# Designing a minibinder for an ASCH domain-containing protein

The target is an ASCH domain-containing protein.

Target sequence: MAAGRAVGSVRGMDLDDLPVTEFAFPGPLRDQLVAAILSGAKTTTSALVADYEHHGEPLPEAGLRSAVIDSAGRRVAAIELTDVRVVRLADIDLRHAVDEGEGDESVAQWRAGHEEFWYSPEVRAELGPDFTVDDDTLVLAQRFRLLHRASGG

Starting binder sequence: MIEEMREALKYYEENPDSGAAGSKAVREYTDLAKEMLKDPDLSPEERAELEEVHEGLVELRYRYFQMSRNR

The predicted pose of the binder on its target:
């Protein structure tokens, strides 16, 4: 610290001090999502409100900062939520879908991919075998900005 | 039993790509450790060890929630 008070003294993101956020399970999908975050192509993400309710967890709010973790368990970037909305699945718009950075060119493509994820064995293990989504399913639509990439090891 | 739980905790901490099987195993061990902590006959050493293992399992279970949550 350059001064006795910490006013303006925090210079960047210490990734080790941030809560971790994990995008999908480790493997090819996570590698793709993390690469998209690092390139700037991915600035949104979607979660199911039911998941938070199932685990009794409060929804995140804008301003939350997190460390992105890669498939090797390394903290590679810091991000900050800039907007958080609860919307119906049917009301996800094209900008949100495109900004998820997976190359989707329509909301229908985005939705098909997310339904594949939500119905995967891995996600069903957490949400239950009978979990389904429909047009009225509530989605936590999150926008974020990249604050800092890791300096490297 | 506590040693078996500790070995499982280490395994799934090191193998987060264990998928649905990992999610189930971690949940089951977490629940088992919680039930075992209700035993009034645990020695102070056993209780401390089980509390440590249970805390690790709870943290690992939260990690599985995160992995299933965001795409």
């Amino acid at each position: 610290m350059a001064a006795g008070r910490a006013v303006g003294s925090v210079r960047g993101m210490d990734l080790d001090d941030l809560p971790v956020t994990e995008f999908a399970f480790p493997g090819p999908l996570r590698d793709q999502l993390v690469a998209a975050i690092l390139s700037g192509a991915k600035t949104t993400t979607s979660a199911l409100v039911a998941d938070y309710e199932h685990h009794g967890e409060p929804l995140p709010e804008a301003g939350l900062r997190s460390a992105v973790i890669d498939s090797a368990g390394r903290r590679v970037a810091a991000i900050e939520l800039t907007d958080v909305r609860v919307v119906r699945l049917a009301d996800i718009d094209l900008r949100h879908a495109v900004d998820e950075g997976e190359g989707d060119e329509s909301v229908a493509q985005w939705r098909a991919g997310h339904e594949e994820f939500w119905y995967s064995p891995e996600v069903r293990a957490e949400l239950g075998p009978d979990f389904t989504v429909d047009d009225d399913t509530l989605v936590l639509a999150q926008r974020f900005r990249l604050l800092h990439r890791a300096s490297g090891g | 039993m506590i040693e078996e739980m500790r070995e499982a905790l280490k395994y799934y901490e090191e193998n987060p790509d264990s998928g649905a099987a990992g999610s189930k195993a971690v949940r089951e061990y977490t629940d088992l450790a919680k039930e075992m902590l209700k035993d009034p006959d645990l020695s102070p050493e056993e209780r401390a060890e089980l509390e440590e293992v249970h805390e690790g399992l709870v943290e690992l279970r939260y990690r599985y929630f995160q992995m299933s949550r965001n795409r």

All structures and binding outcomes here are computed predictions, not laboratory measurements.

## Around target E22, P26 and E57

Does the binder edit D17->R strengthen its hold on the target? No, predicted binding gets weaker. D17 sits in a binder loop and rests against target P26. With arginine there, the binder has no reliably modelled position on the target. A long, positive side chain may fit poorly where a short, acidic one sat. The starting design remains the best so far.

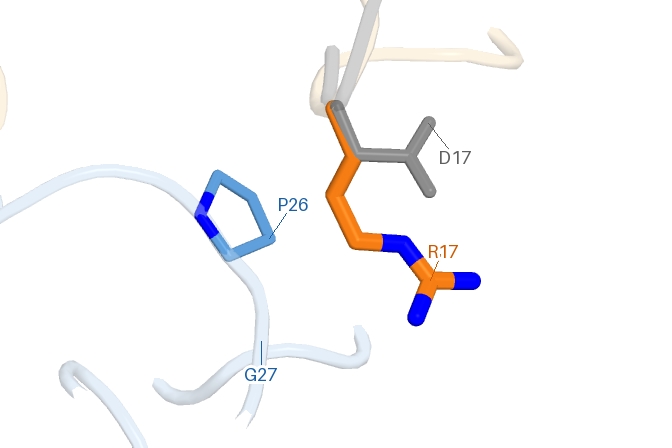
D17->R overlaid on the earlier pose near target P26 and G27, with the old side chain gray, the new one orange and target residues blue. Each close-up shows one of several predicted models, with close polar atoms joined by dashes; some don't hold up in repeat predictions, and the text doesn't count them.

Does binding rise after R63->N? No, it is predicted to fall, so R63 stays. This arginine, in the binder's third helix, forms a salt bridge with target E22. Asparagine is shorter and uncharged, so it cannot supply that pairing of opposite charges. This is a plausible cause, although the variant's placement is too uncertain to show its contacts.

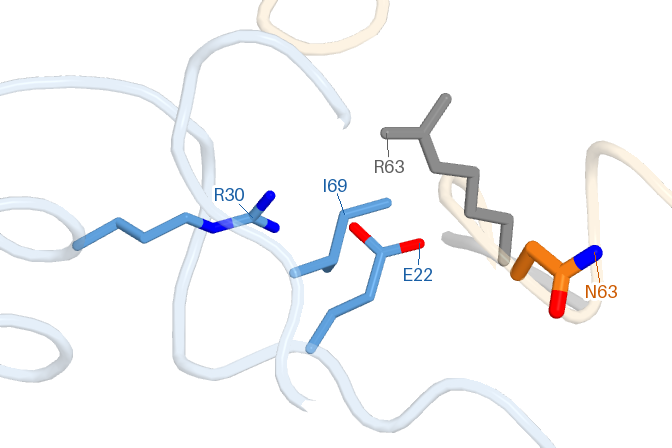
R63->N overlaid on the earlier pose, with target E22, R30 and I69.

Should M67->E be avoided? Yes, computed binding drops, and the edit is set aside. M67, also in the third helix, lies against target E22, F25 and P26. No dependable arrangement emerges for the variant, but glutamate would bring a negative charge close to target E22, which suggests repulsion.

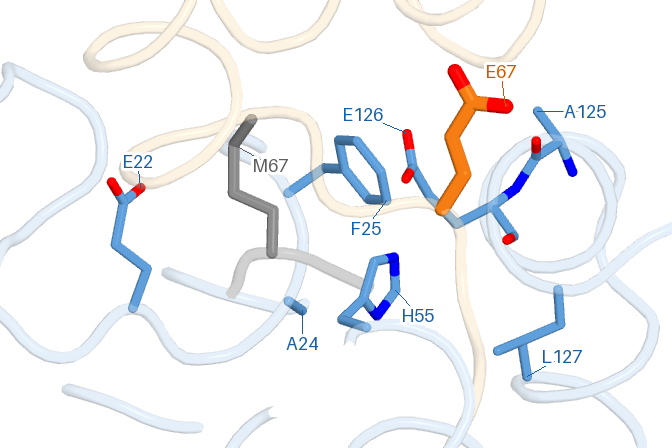
M67->E overlaid on the earlier pose, with target residues including E22, A24 and F25.

Do Y62->R and N70->Q together tighten the binder's grip? No, modelled binding weakens, and neither is kept. Binder Y62, in the third helix, touches and hydrogen-bonds to target E57. Binder N70, in the terminal loop, lies against target F23 and makes a backbone-to-backbone hydrogen bond with target A24. The variant cannot be placed with confidence. Removing the ring or lengthening the loop's side chain could each be responsible.

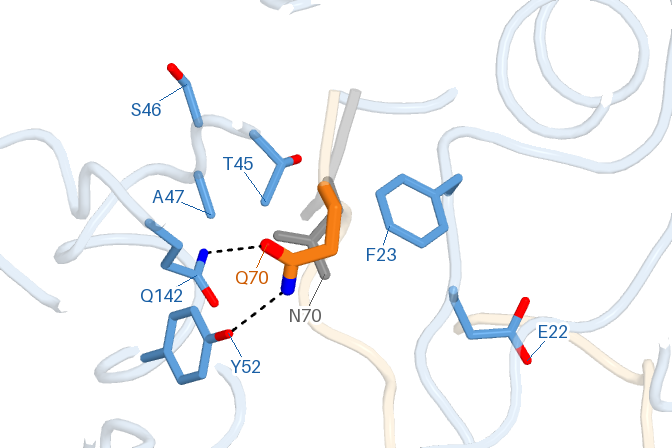
N70->Q, with target residues including E22, F23, T45 and Y52.

Does binding improve with M67->F? No, the prediction is that it falls, leaving the starting design ahead. Phenylalanine preserves the nonpolar character of methionine but replaces a flexible chain with a broad, rigid ring. The new contacts are uncertain, though the space beside target E22, F25 and P26 may need a side chain that can bend.

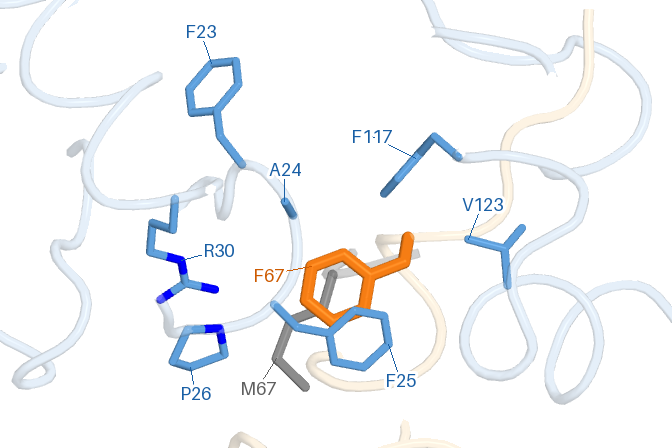
M67->F overlaid on the earlier pose, with target residues including A24, F25, P26 and R30.

## Polar contacts along the interface

Is R69->Q an edit to avoid? Not necessarily; its predicted effect is neutral. At the end of the binder's third helix, R69 forms salt bridges with target D51 and E57 and leans on A47, D51 and Y52. Glutamine gives up the bridges but touches and hydrogen-bonds to target Y52, while its backbone bonds to D51.

Nearby, binder S68 gains a hydrogen bond to target D51, and binder Y62 loses its bond to target E57. These exchanges may roughly cancel. The best design so far keeps R69.

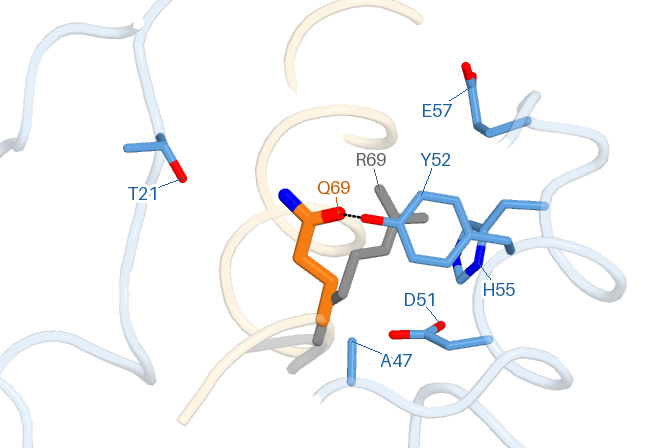
R69->Q, with target residues including A47, D51, Y52 and E57.

Does pairing G19->H with R71->H strengthen the hold on the target? No, binding is expected to weaken, so both are dropped. Binder G19, in a loop, only grazes target E122. The binder's last residue, R71, does much more: it lies against target L29, E102, H114 and F117, forms a salt bridge with E102 and hydrogen-bonds to the backbone of G113. Its own backbone bonds to target K42 and T45.

Histidine, shorter and mostly uncharged, seems unlikely to reproduce those side-chain contacts. Still, the variant has no trustworthy placement, and replacing the flexible glycine could also matter.

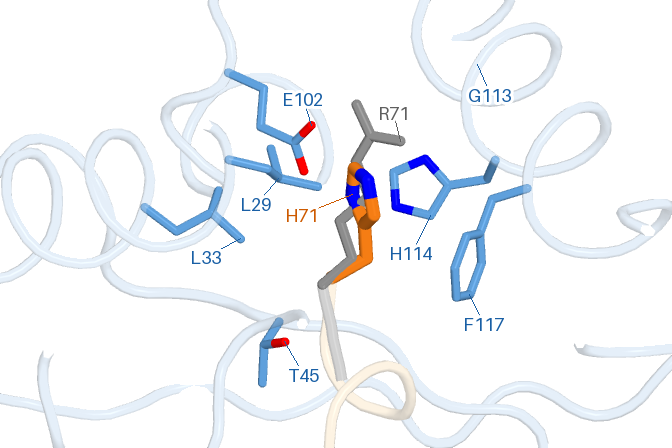
R71->H, with target residues including L29, E102, H114 and F117.

Does binding rise after S23->N and R63->S? No, it falls in the prediction, and neither edit carries forward. S23, in the binder's second helix, hydrogen-bonds to target E126, while binder R63 pairs with target E22. How the variant sits is unclear. The result fits the earlier cost of removing the charge at position 63, but the two edits cannot be separated here.

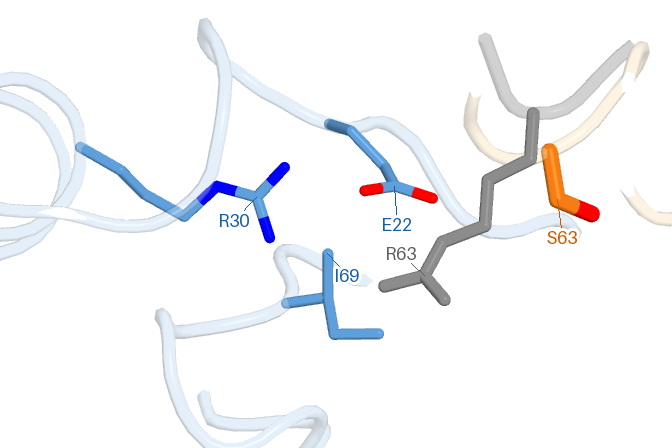
R63->S overlaid on the earlier pose, with target E22, R30 and I69.

## The third helix against target F25 and H55

Should S68->V be avoided? No, it boosts predicted binding and enters the best design so far. Serine at this third-helix position touches target F25, V123 and E126. Valine keeps those neighbors and also reaches E122. Its methyl groups probably suit the nonpolar F25 and V123 better than a hydroxyl does. Binder N70 also gains hydrogen bonds to target T21 and the backbone of E22, so some benefit may arise beyond the edited site.

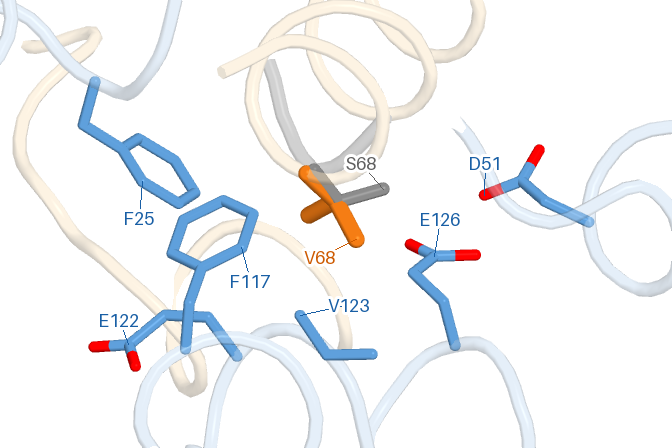
S68->V, with target residues including F25, E122, V123 and E126.

Does F65->I help the binder hold on? Yes, it strengthens computed binding and is carried forward alongside V68. In the third helix, F65 contacts target H55 and E126, whereas isoleucine retains only H55. Meanwhile, binder Q66 gains contact with target E22. The smaller side chain may let the helix settle more comfortably, though the contacts alone do not clearly explain the gain.

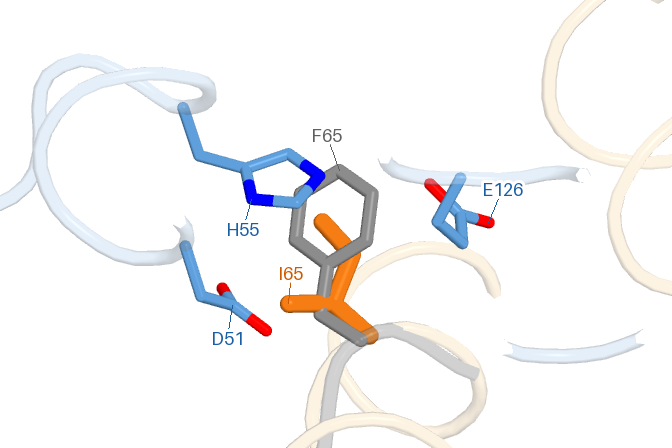
F65->I, with target D51, H55 and E126.

Does binding increase after Y64->E? No, it is predicted to fall sharply, so Y64 stays. This third-helix tyrosine rests against target F25, while glutamate finds no lasting partner. Binder A20 also loses touch with target E122, and binder Y62 with target E57. Trading an aromatic ring for a charge probably removes packing that helps seat the wider interface.

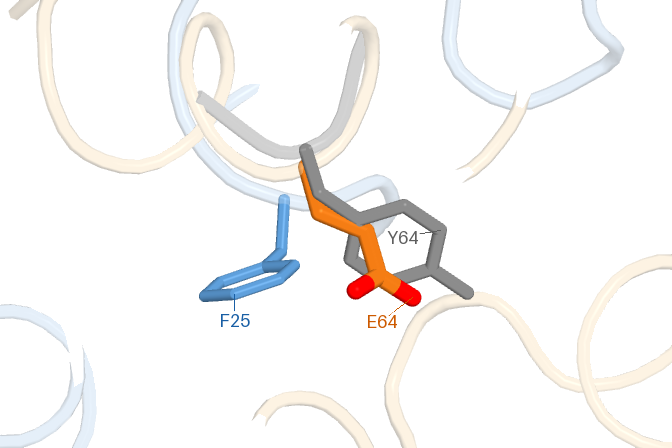
Y64->E, with target F25.

## Along target P121 to E126

Should the combination of A20->L and V68->H be avoided? Yes, modelled binding drops steeply, and both edits are discarded. A20, in the binder's second helix, sits against target P121 and E122, while binder V68 nestles among target F25, E122, V123 and E126. Both replacements are larger, so crowding is plausible. With no reliable picture of the complex, neither can take the blame alone.

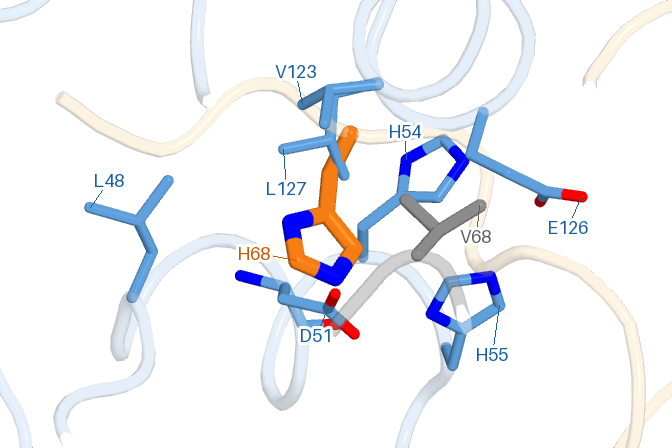
V68->H overlaid on the earlier pose, with target residues including D51, H55, V123 and E126.

Does A20->T strengthen the binder's hold? No, predicted binding stays roughly where it was. Alanine's packing against target P121 and E122 gives way to glancing contact with those residues and A125. Binder S23 gains a hydrogen bond to target E126, while binder R27 loses its bond to the backbone of target A125. The trade appears even, and A20 is retained.

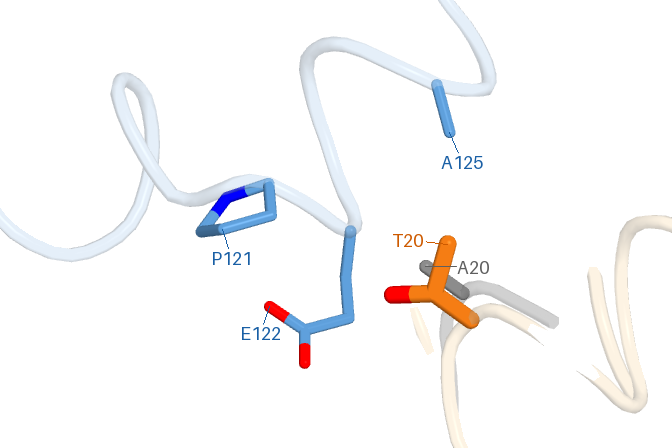
A20->T, with target P121, E122 and A125.

Does binding go up with R27->K? No, it stays flat in the prediction. From the binder's second helix, arginine hydrogen-bonds to the backbone of target A125. Lysine keeps the positive charge but makes no persistent contact, suggesting that this bond contributes little. The best design so far keeps R27.

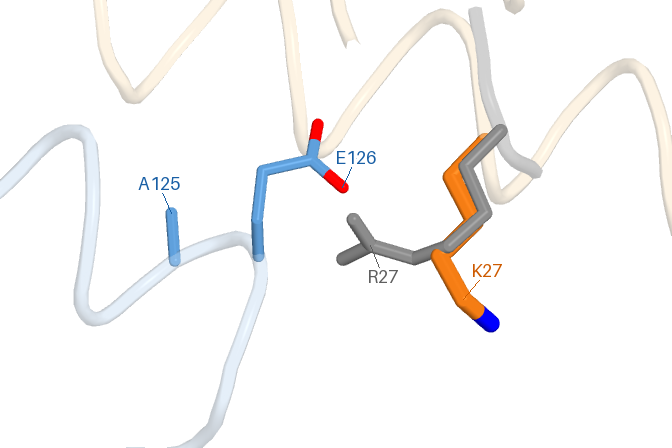
R27->K, with target A125 and E126.

## Target F25 and its surroundings

Should S23->V together with M67->K be avoided? No, the pair boosts predicted binding, and both join the best design so far. Binder S23 only brushes target F25 and E126 at this stage, whereas valine sits against A125 and E126. Neighboring binder K24 also comes into contact with target A125.

At binder position 67, lysine preserves methionine's contacts with target E22, A24 and F25, gives up P26 and adds a salt bridge to E22. A flexible, positive chain plausibly fits where glutamate and phenylalanine fare poorly. There are possible costs: its charge lies near the positive target R30, and binder Q66 stops packing against target E22. Neither edit is tested alone, so the credit belongs to the pair.

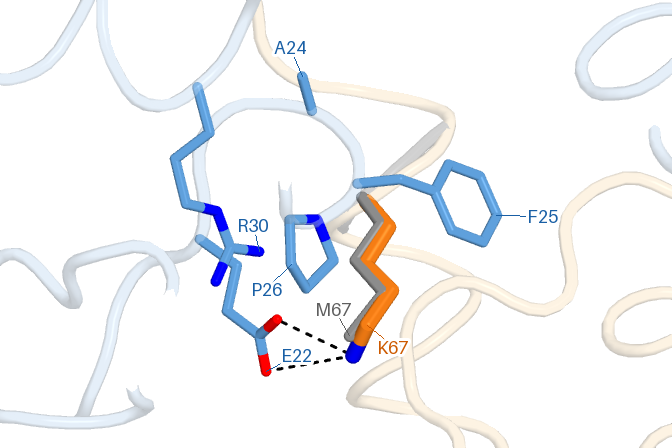
M67->K, with target E22, A24, F25, P26 and R30.

Does V68->P give the binder a firmer grip? No, computed binding becomes far weaker, so V68 stays. Valine contacts target F25, E122, V123 and E126, but the proline variant has no convincing placement. Proline lacks the backbone hydrogen used in helical bonding, so it may distort the end of the third helix and displace the loop that follows.

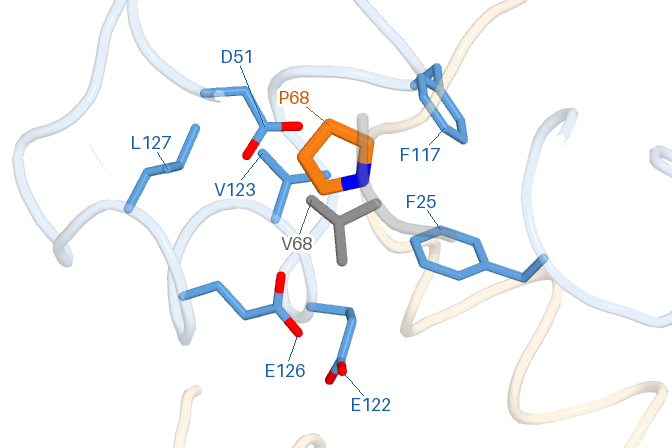
V68->P, with target residues including F25, E122, V123 and E126.

Does binding rise after P16->L? No, it is expected to fall, and P16 is kept. Both residues touch target P26 from the binder's loop. The variant even adds contacts from binder K67 to target P26 and from binder R71 to target L29, so the contacts do not explain the loss. Proline's rigidity may help hold this loop in shape.

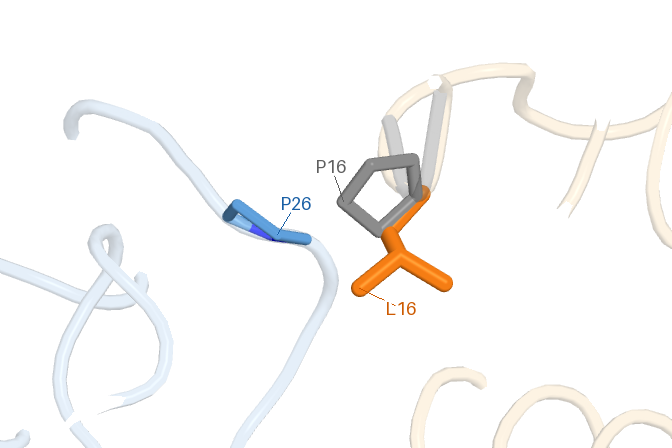
P16->L, with target P26.

## The interface as a whole

The best design overall carries S23->V, F65->I, M67->K and S68->V. Its predicted binding is far better than that of the starting design, and its interface is modelled with confidence.

Final binder sequence: MIEEMREALKYYEENPDSGAAGVKAVREYTDLAKEMLKDPDLSPEERAELEEVHEGLVELRYRYIQKVRNR

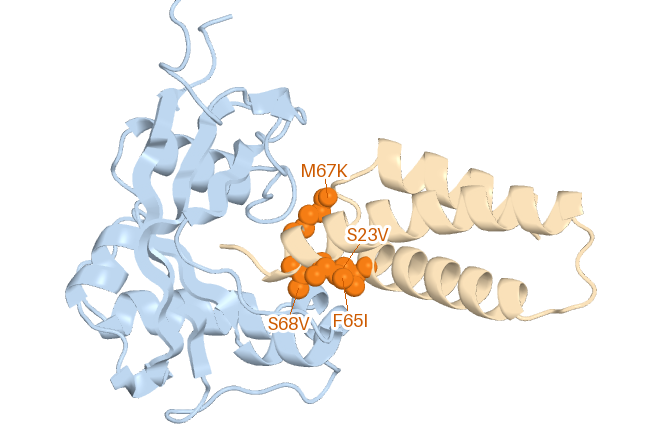
The final complex, with the target pale blue, the binder pale orange and side chains that differ from the start as orange spheres.

The predictions favor an interface carried mainly by the binder's third helix and terminal loop. Around target F25, they prefer an aromatic ring at binder position 64 and a compact, nonpolar valine at 68. Isoleucine outranks phenylalanine at 65, beside target H55.

They also favor long, positive side chains facing the target's acids: binder R63 and K67 at target E22, and binder R71 at target E102. The support for K67 is shared with binder V23, which lies against target A125 and E126, and the case for keeping binder Y62, N70 and R71 also rests on paired edits. Binder P16 and D17 are preferred beside target P26, while A20->T, R27->K and R69->Q make little predicted difference.

The predictions argue against removing the charge at binder position 63 or placing an acid or a bulky ring at 67. They weigh most heavily against glutamate at 64, proline at 68, and leucine at 20 combined with histidine at 68.